# Reading a minibinder interface on ribosome-binding factor A

An arginine projects from the C-terminal helix of ribosome-binding factor A from Candidatus Portiera aleyrodidarum, offering both a positive charge and a long aliphatic stem. Beyond it runs a strip of leucines and isoleucines, and in the other direction lies a β-sheet with an exposed tyrosine.

Target sequence: MKYRIRKISELIKKDLAYLIQYKLKDPRIKKIIIIQSVIVSKDIKYAEIYWTIMNENKKNNIYAKILKLASGYLRSKLYRNIKIHQIPKLRFHYDVSINRSYKLNKLINKIIGENI

Starting 72-residue minibinder: NERIRRTIETLGESVDVLIEIIEGLIEIYDELKRRGDPEDREIIKTLRETIIALQAIAQGLQDEAEELKAQQ

Computed backbone of the complex, before any changes:
Amino acid sequence: MKYRIRKISELIKKDLAYLIQYKLKDPRIKKIIIIQSVIVSKDIKYAEIYWTIMNENKKNNIYAKILKLASGYLRSKLYRNIKIHQIPKLRFHYDVSINRSYKLNKLINKIIGENI
Amino acid sequence: NERIRRTIETLGESVDVLIEIIEGLIEIYDELKRRGDPEDREIIKTLRETIIALQAIAQGLQDEAEELKAQQ
């Protein structure tokens, strides 16, 4: 069960990143959307998708709305591309954890690197 | 599961607040260093130590949020 869930998560992450970048044709999407992680529930009913925008540290309600509205379309494409019996429903969560970590490291490196 | 997700969100929001505080302190630190007033030397040293301590706290909260996320 754990191996199957992790494999499904990896497949969804890879395929979803491609679909969002190349197949989701919304002219309002001008920045790169990064899929950070995908966590599939044990019953495979839901996939929790953590995403961010490259080089952005603010929530973007337009991008969040576009992904929510596109969830059915993206799920149907996953269904065609991933040959498994069940594709979970997609729930998108804006997550800046990578940007937080980068920013924290940059701030401290500046201070530690200075002469007292 | 919903409770865990809310905890992750709260930890992340706390890190965001700490980052804003650290950024503000760095601005003050940089300004005092630019002025070069010898009377500010001890304050500058205290600010530097405070910034380092707050970053360590923020990093700890970020690490905990990531650990909880991985446990889902």

All structures and binding outcomes here are computed, and none comes from an experiment.

Initially, binder helix 1 meets that arginine, target Arg100, through Gly12, Val15, Asp16 and Ile19. Helix 2 follows target Ile111, Ile108 and Leu104 toward the sheet. Each variant is built on and compared with the best design so far, called the template. Swaps are always in the binder, and residues numbered above 72 always belong to the target; lower-numbered target residues are labelled as such.

## 1. Asp16→Pro + Lys33→Ala + Arg48→Trp

After these swaps, the binder is predicted to bind more loosely. In the template, Asp16 and Lys33 form salt bridges with target Arg100 and Glu114, while Arg48 hydrogen-bonds to the Ile111 backbone. The variant cannot be placed reliably. Losing the charges and putting proline in a helix could both contribute.

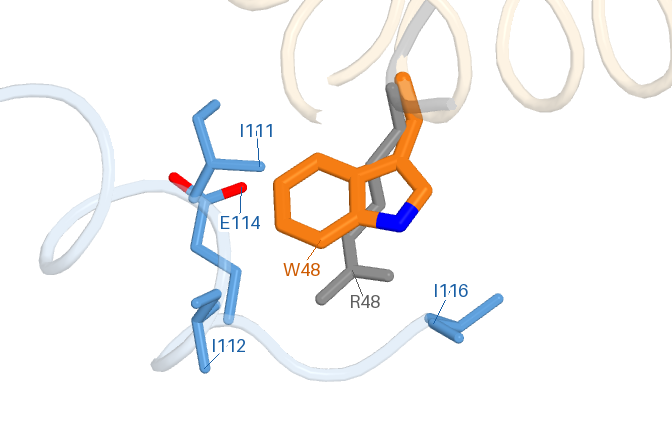
Arg48→Trp overlaid on the template's pose, with the old side chain gray, the new one orange, and target Ile111, Ile112, Glu114 and Ile116 blue. The close-ups each come from a single predicted structure, whose polar contacts are dashed; the discussion ignores those that don't recur across predictions.

## 2. Asp30→Glu + Arg48→Tyr + Glu66→Gln

When these swaps are introduced, the predicted complex is weaker, and its geometry is uncertain. Asp30 originally pairs with target Lys110, and Glu66 hydrogen-bonds to Ser97. Both variants so far replace Arg48 with an aromatic residue, which makes it a suspect, though neither isolates it.

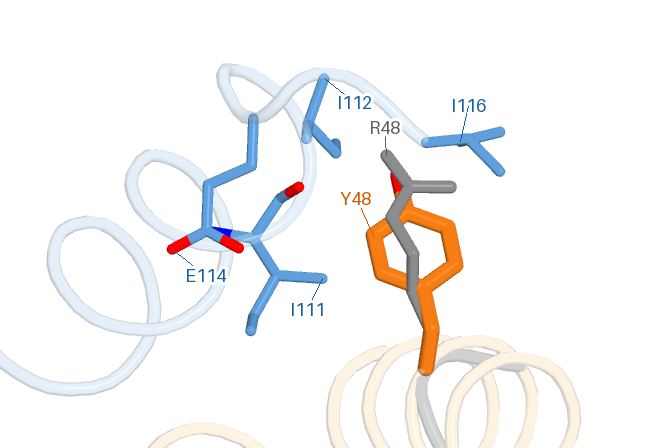
Arg48→Tyr overlaid on the template's pose, beside target Ile111, Ile112, Glu114 and Ile116.

## 3. Arg5→Gln

Predicted engagement of the target by the Arg5→Gln variant intensifies greatly. Arg5, early in helix 1, sits near another positive charge, target Arg91. Glutamine instead hydrogen-bonds to target Tyr50 and rests against His93, so the gain plausibly combines relief from repulsion with a better fit to the sheet. This becomes the template.

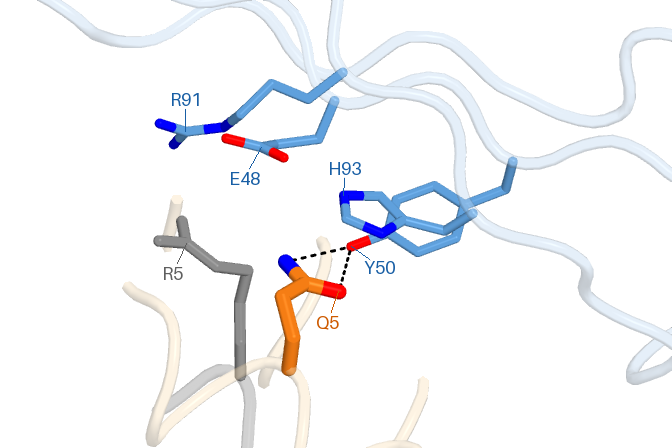
Arg5→Gln with target Glu48, Tyr50, Arg91 and His93.

## 4. Ala70→Gln

So, Ala70→Gln versus the template: the variant is predicted to bind tighter. Alanine, near the end of helix 2, has no stable partner, and glutamine only grazes target Ile39. Binder Gln62 also gains a hydrogen bond to Ser101, suggesting an indirect benefit. The swap is carried forward.

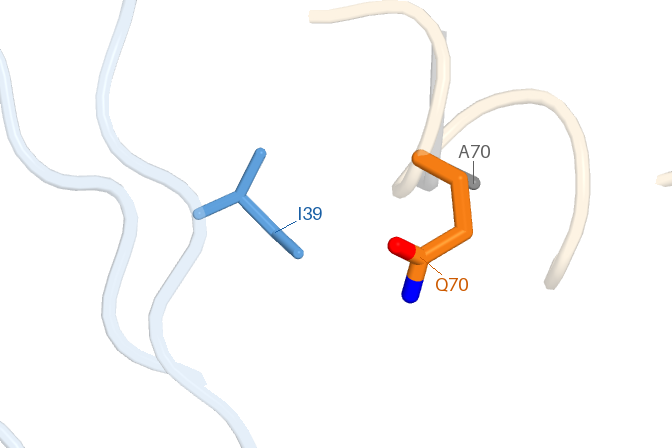
Ala70→Gln with target Ile39.

## 5. Ile52→Ser

Carrying Ile52→Ser, the binder is impaired in predicted binding. Isoleucine on helix 2 nestles against target Ile108 and Ile111, whereas small, polar serine holds neither. The Lys33 bridge to Glu114 also disappears. Uncovering the hydrophobic strip is the likely cost, and Ile52 stays.

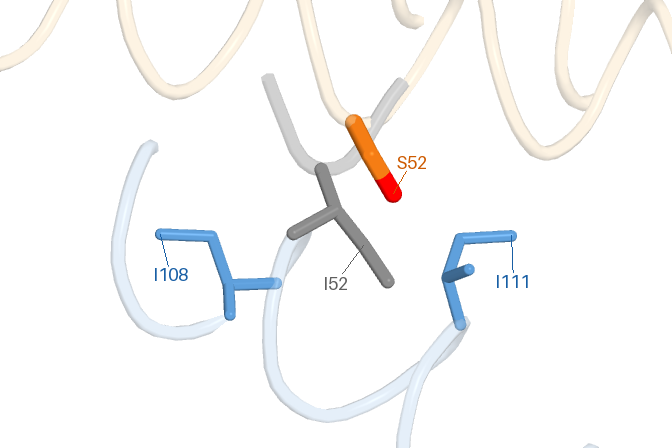
Ile52→Ser with target Ile108 and Ile111.

## 6. Gln71→Met

After Gln71→Met, the binder is expected to bind about as before. Neither side chain at this end of helix 2 keeps hold of the target, which fits the indifference, although Gln62 picks up contact with Ser97. The template keeps Gln71.

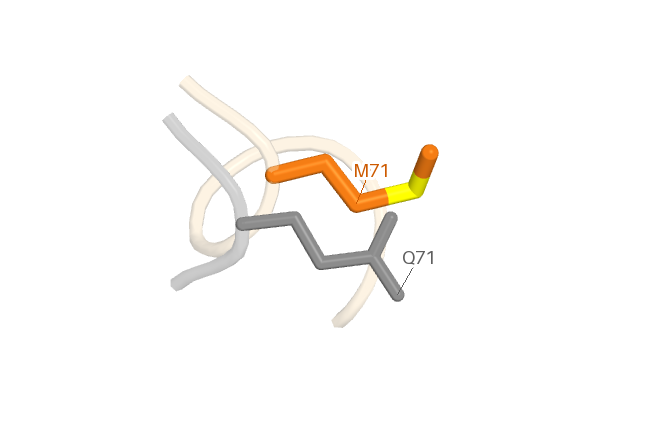
Gln71→Met, with no target residue near enough to draw.

## 7. Ile26→Val

When Ile26→Val is introduced, the modelled complex is essentially no different in strength. One carbon shorter, valine on helix 1 gives up target Leu107 but still reaches Lys110 and Ile111. That extra reach appears dispensable, and the template is unchanged.

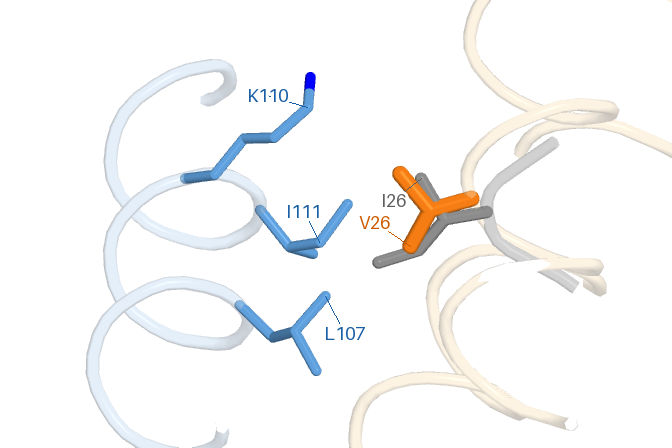
Ile26→Val with target Leu107, Lys110 and Ile111.

## 8. Ile22→Met

Predicted engagement by the Ile22→Met variant persists at about the same level. Flexible methionine extends from helix 1 to target Leu104 while keeping Leu107. Binder Ile19 already covers Leu104, perhaps leaving little to gain. Ile22 stays.

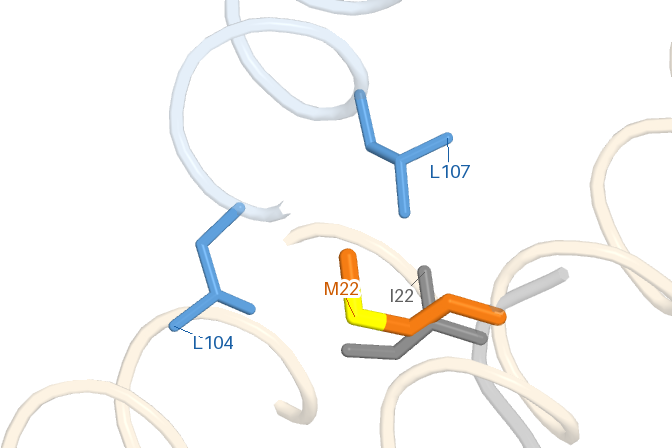
Ile22→Met with target Leu104 and Leu107.

## 9. Asp30→Glu + Gln62→Leu + Lys69→Glu

So, this variant versus the template: it is predicted to bind far more weakly, with no dependable placement. Leucine cannot reproduce Gln62's hydrogen bonds to target Ser101 and the Ser97 backbone. Glu69 puts an acid where lysine pairs with Asp95. Either could be costly, but the three swaps cannot be disentangled.

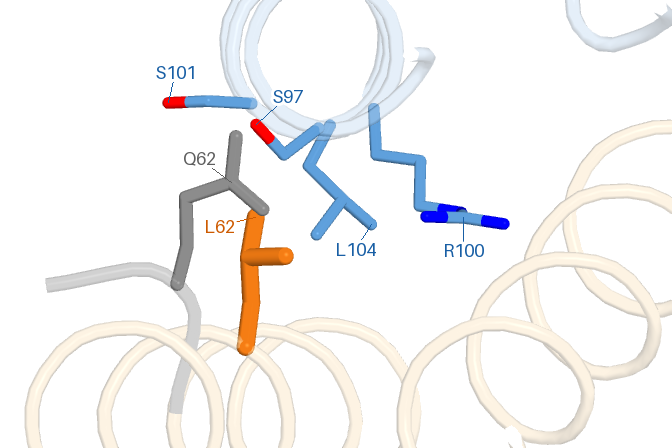
Gln62→Leu with target Ser97, Arg100, Ser101 and Leu104.

## 10. Ile19→Met + Tyr29→Pro + Asp30→Ala

Carrying these helix 1 swaps, the binder is expected to bind less well. Met19 keeps isoleucine's partners, but Pro29 loses target Ile111 and Glu114, and Ala30 loses Lys110. Although binder Glu27 takes over the Lys110 pairing, Lys33 lets go of Glu114. Proline may be distorting this end of the helix.

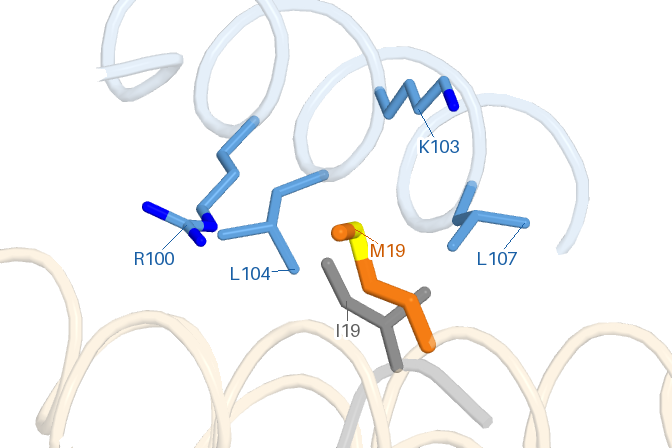
Ile19→Met with target Arg100, Lys103, Leu104 and Leu107.

## 11. Ile26→Val + Gln55→His + Gln62→His

After these swaps, the binder is predicted to bind tighter. On helix 2, His55 keeps glutamine's contact with target Ile108 and adds Leu104, both touching it and hydrogen-bonding to its backbone. His62 trades glutamine's hydrogen bonds and Arg100 contact for a seat against Ser97, Ser101 and Leu104. Meanwhile, Ile52 slips off Ile108 and Ala58 eases away from Leu104.

Histidine's flat, polar ring may suit this boundary between serines and hydrophobic residues. Since Val26 alone leaves predicted binding about the same, the histidines are the likelier cause, though neither is tested separately. All three swaps enter the template.

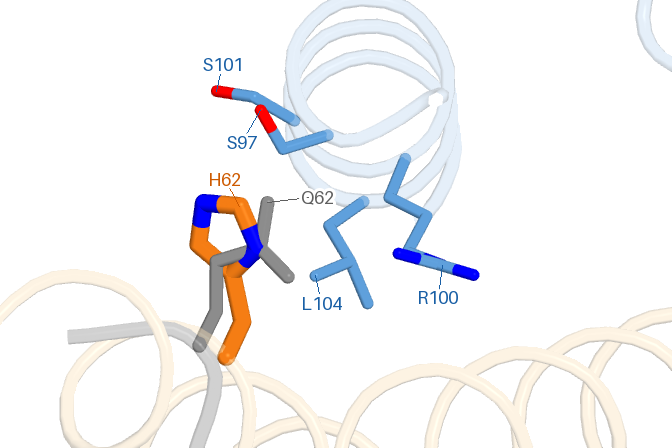
Gln62→His with target Ser97, Arg100, Ser101 and Leu104.

## 12. Tyr29→Phe + Ile51→Thr + Ala58→Gln

When these swaps are introduced, the predicted complex is far weaker. Locally, little changes: positions 29 and 51 still meet target Ile111, and 58 still skims Leu104. However, Gly12 and Val15 lose Arg100, while binder Ile44 and Lys45 gain Ile116. The binder may be settling toward the target's tail at the arginine's expense.

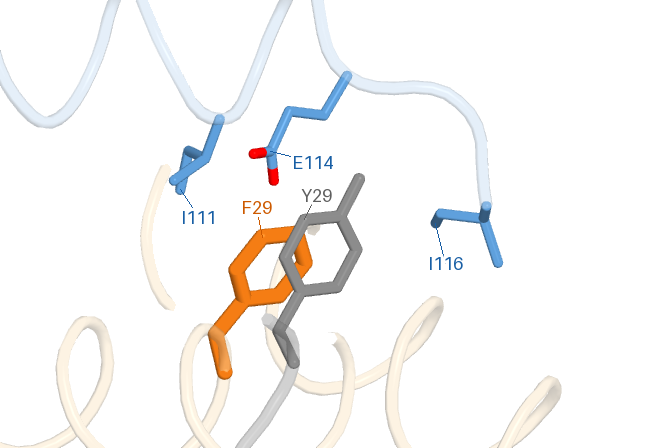
Tyr29→Phe with target Ile111, Glu114 and Ile116.

## 13. Asp16→Ser

Predicted engagement by the Asp16→Ser variant wanes sharply. The salt bridge to target Arg100 goes, and the binder shifts so that serine hydrogen-bonds to the backbone of target Asn57. Gly12, Val15 and Ile19 all leave Arg100 too. This single swap suggests that the charge pair holds helix 1 in register.

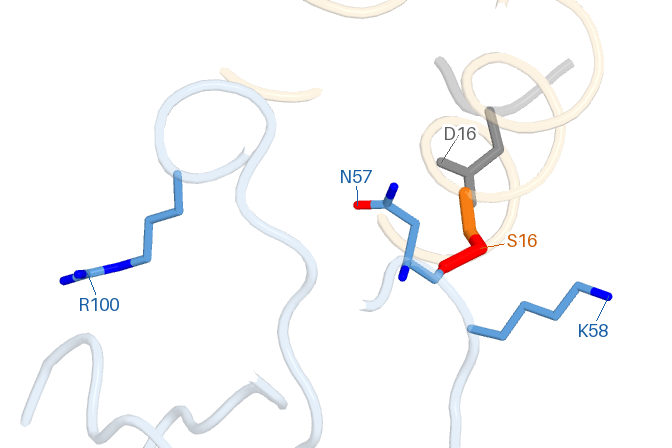
Asp16→Ser with target Asn57, Lys58 and Arg100.

## 14. Lys69→Arg

So, Lys69→Arg versus the template: the variant is predicted to bind much more weakly. Arginine, late in helix 2, preserves the contact with target Tyr50 and the Asp95 bridge but lacks lysine's hydrogen bond to Ser97. Binder Gln5 also loses both its partners on the sheet. The charge is the same, so the bulkier guanidinium group may be unsettling this corner.

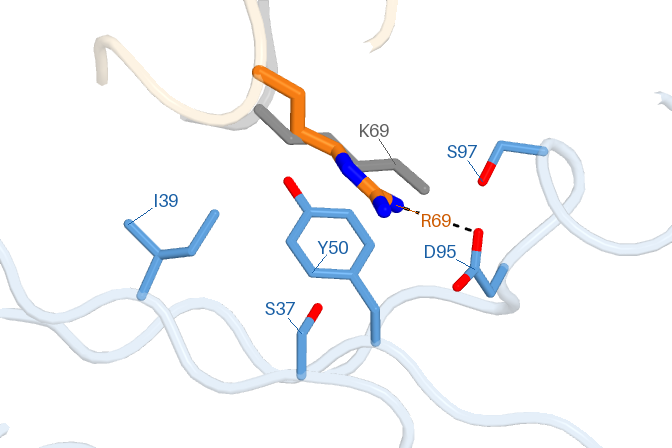
Lys69→Arg with target Ser37, Ile39, Tyr50, Asp95 and Ser97.

## 15. Gln5→Ile

Carrying Gln5→Ile, the binder loses predicted affinity. Isoleucine still leans on target His93 but cannot hydrogen-bond to target Tyr50. As both side chains are neutral, glutamine's value seems to go beyond removing the original arginine's charge.

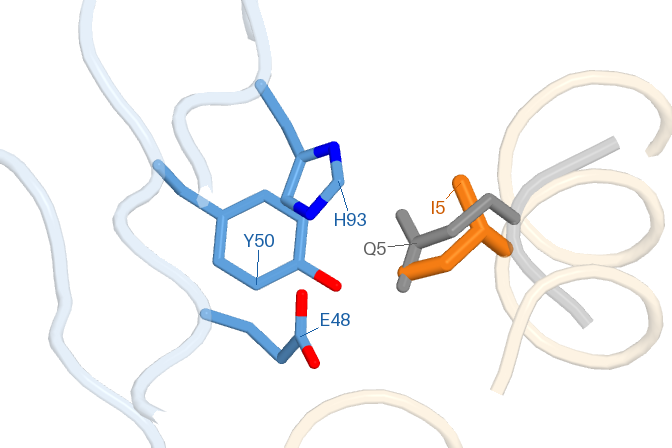
Gln5→Ile with target Glu48, Tyr50 and His93.

## 16. Ile8→Val + Glu23→Gln + Asp30→Ser

After these helix 1 swaps, the binder is expected to bind far more loosely. Gln23 retains target Leu107, but Val8 loses a faint touch on target Tyr50, and Ser30 drops the Lys110 bridge. Val26 also leaves Lys110, and His62 and Lys69 each lose a partner. Removing two acids opposite a lysine-rich helix may be the problem, though no swap is isolated.

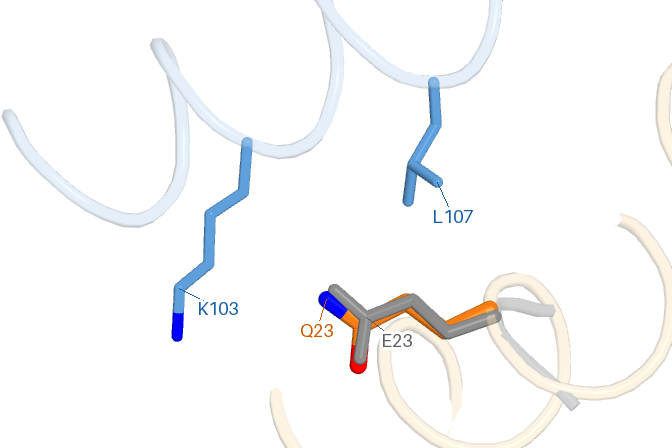
Glu23→Gln with target Lys103 and Leu107.

## 17. Tyr29→Leu

When Tyr29→Leu is introduced, computed binding is about the same. Leucine makes lighter contact with target Ile111 than the ring does, and Arg48 loses its hydrogen bond to that residue's backbone. Neither the ring nor that bond seems essential here. The template keeps Tyr29.

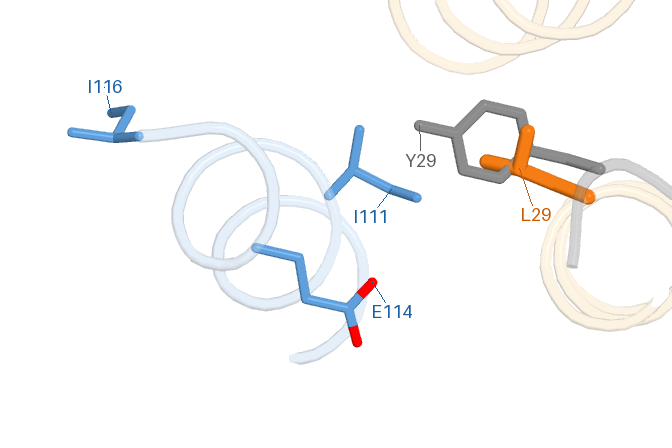
Tyr29→Leu with target Ile111, Glu114 and Ile116.

## 18. Gly12→Asp + Lys33→Arg + Gln59→Leu

Predicted engagement by this variant falls steeply, and no trustworthy arrangement emerges. In the template, Gly12's backbone hydrogen-bonds to target Arg100, Lys33 holds Glu114 and the Asn115 backbone, and Gln59 brushes Leu104 and Asn105. An acid near Arg100 sounds attractive, but a side chain at 12 might crowd it. The other swaps could equally be responsible.

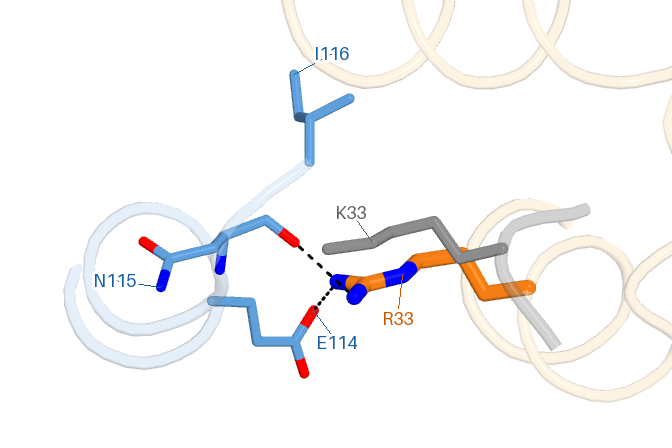
Lys33→Arg with target Glu114, Asn115 and Ile116.

## 19. Gln59→Phe

So, Gln59→Phe versus the template: predicted binding is far weaker. Phenylalanine on helix 2 still skims target Leu104 but no longer Asn105, and neighbouring His62 loses Leu104. The ring may disturb that histidine, but these modest changes do not fully explain so large a drop.

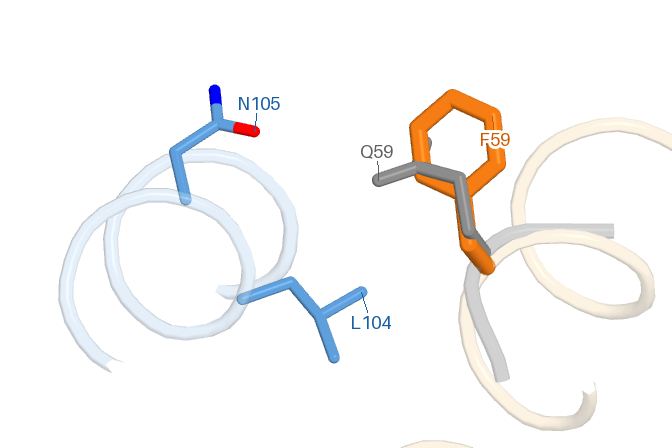
Gln59→Phe with target Leu104 and Asn105.

## The resulting design and what the target wants

The best design is variant 11, carrying Arg5→Gln + Ile26→Val + Gln55→His + Gln62→His + Ala70→Gln. Its interface is modelled confidently, and it is predicted to bind far better than the start.

Final sequence: NERIQRTIETLGESVDVLIEIIEGLVEIYDELKRRGDPEDREIIKTLRETIIALHAIAQGLHDEAEELKQQQ

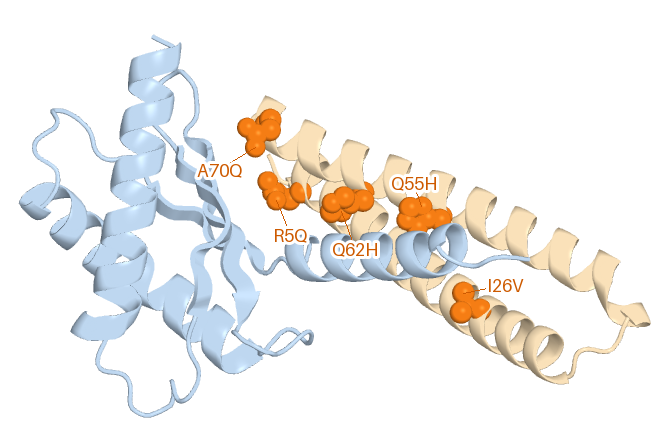
The final complex, with the target pale blue, the binder pale orange, and side chains changed from the start as orange spheres.

The predictions favor an acid at binder position 16 to pair with target Arg100, surrounded by Gly12 and the aliphatic Val15 and Ile19. At the sheet, they favor neutral, hydrogen-bonding glutamine at 5 for target Tyr50, lysine at 69 for Asp95 and Ser97, and glutamine over alanine at 70.

Along the target helix, they favor a hydrophobic side chain at 52 against Ile111 and, taken together, histidines at 55 and 62 around Leu104. Keeping Asp30 opposite Lys110 and Lys33 opposite Glu114 looks prudent, though those positions change only in combination. Positions 22, 26 and 29 tolerate the single hydrophobic swaps tried.

The predictions argue against a positive charge near target Arg91, isoleucine at 5, serine at 16 or 52, phenylalanine at 59, arginine at 69, and probably proline within helix 1.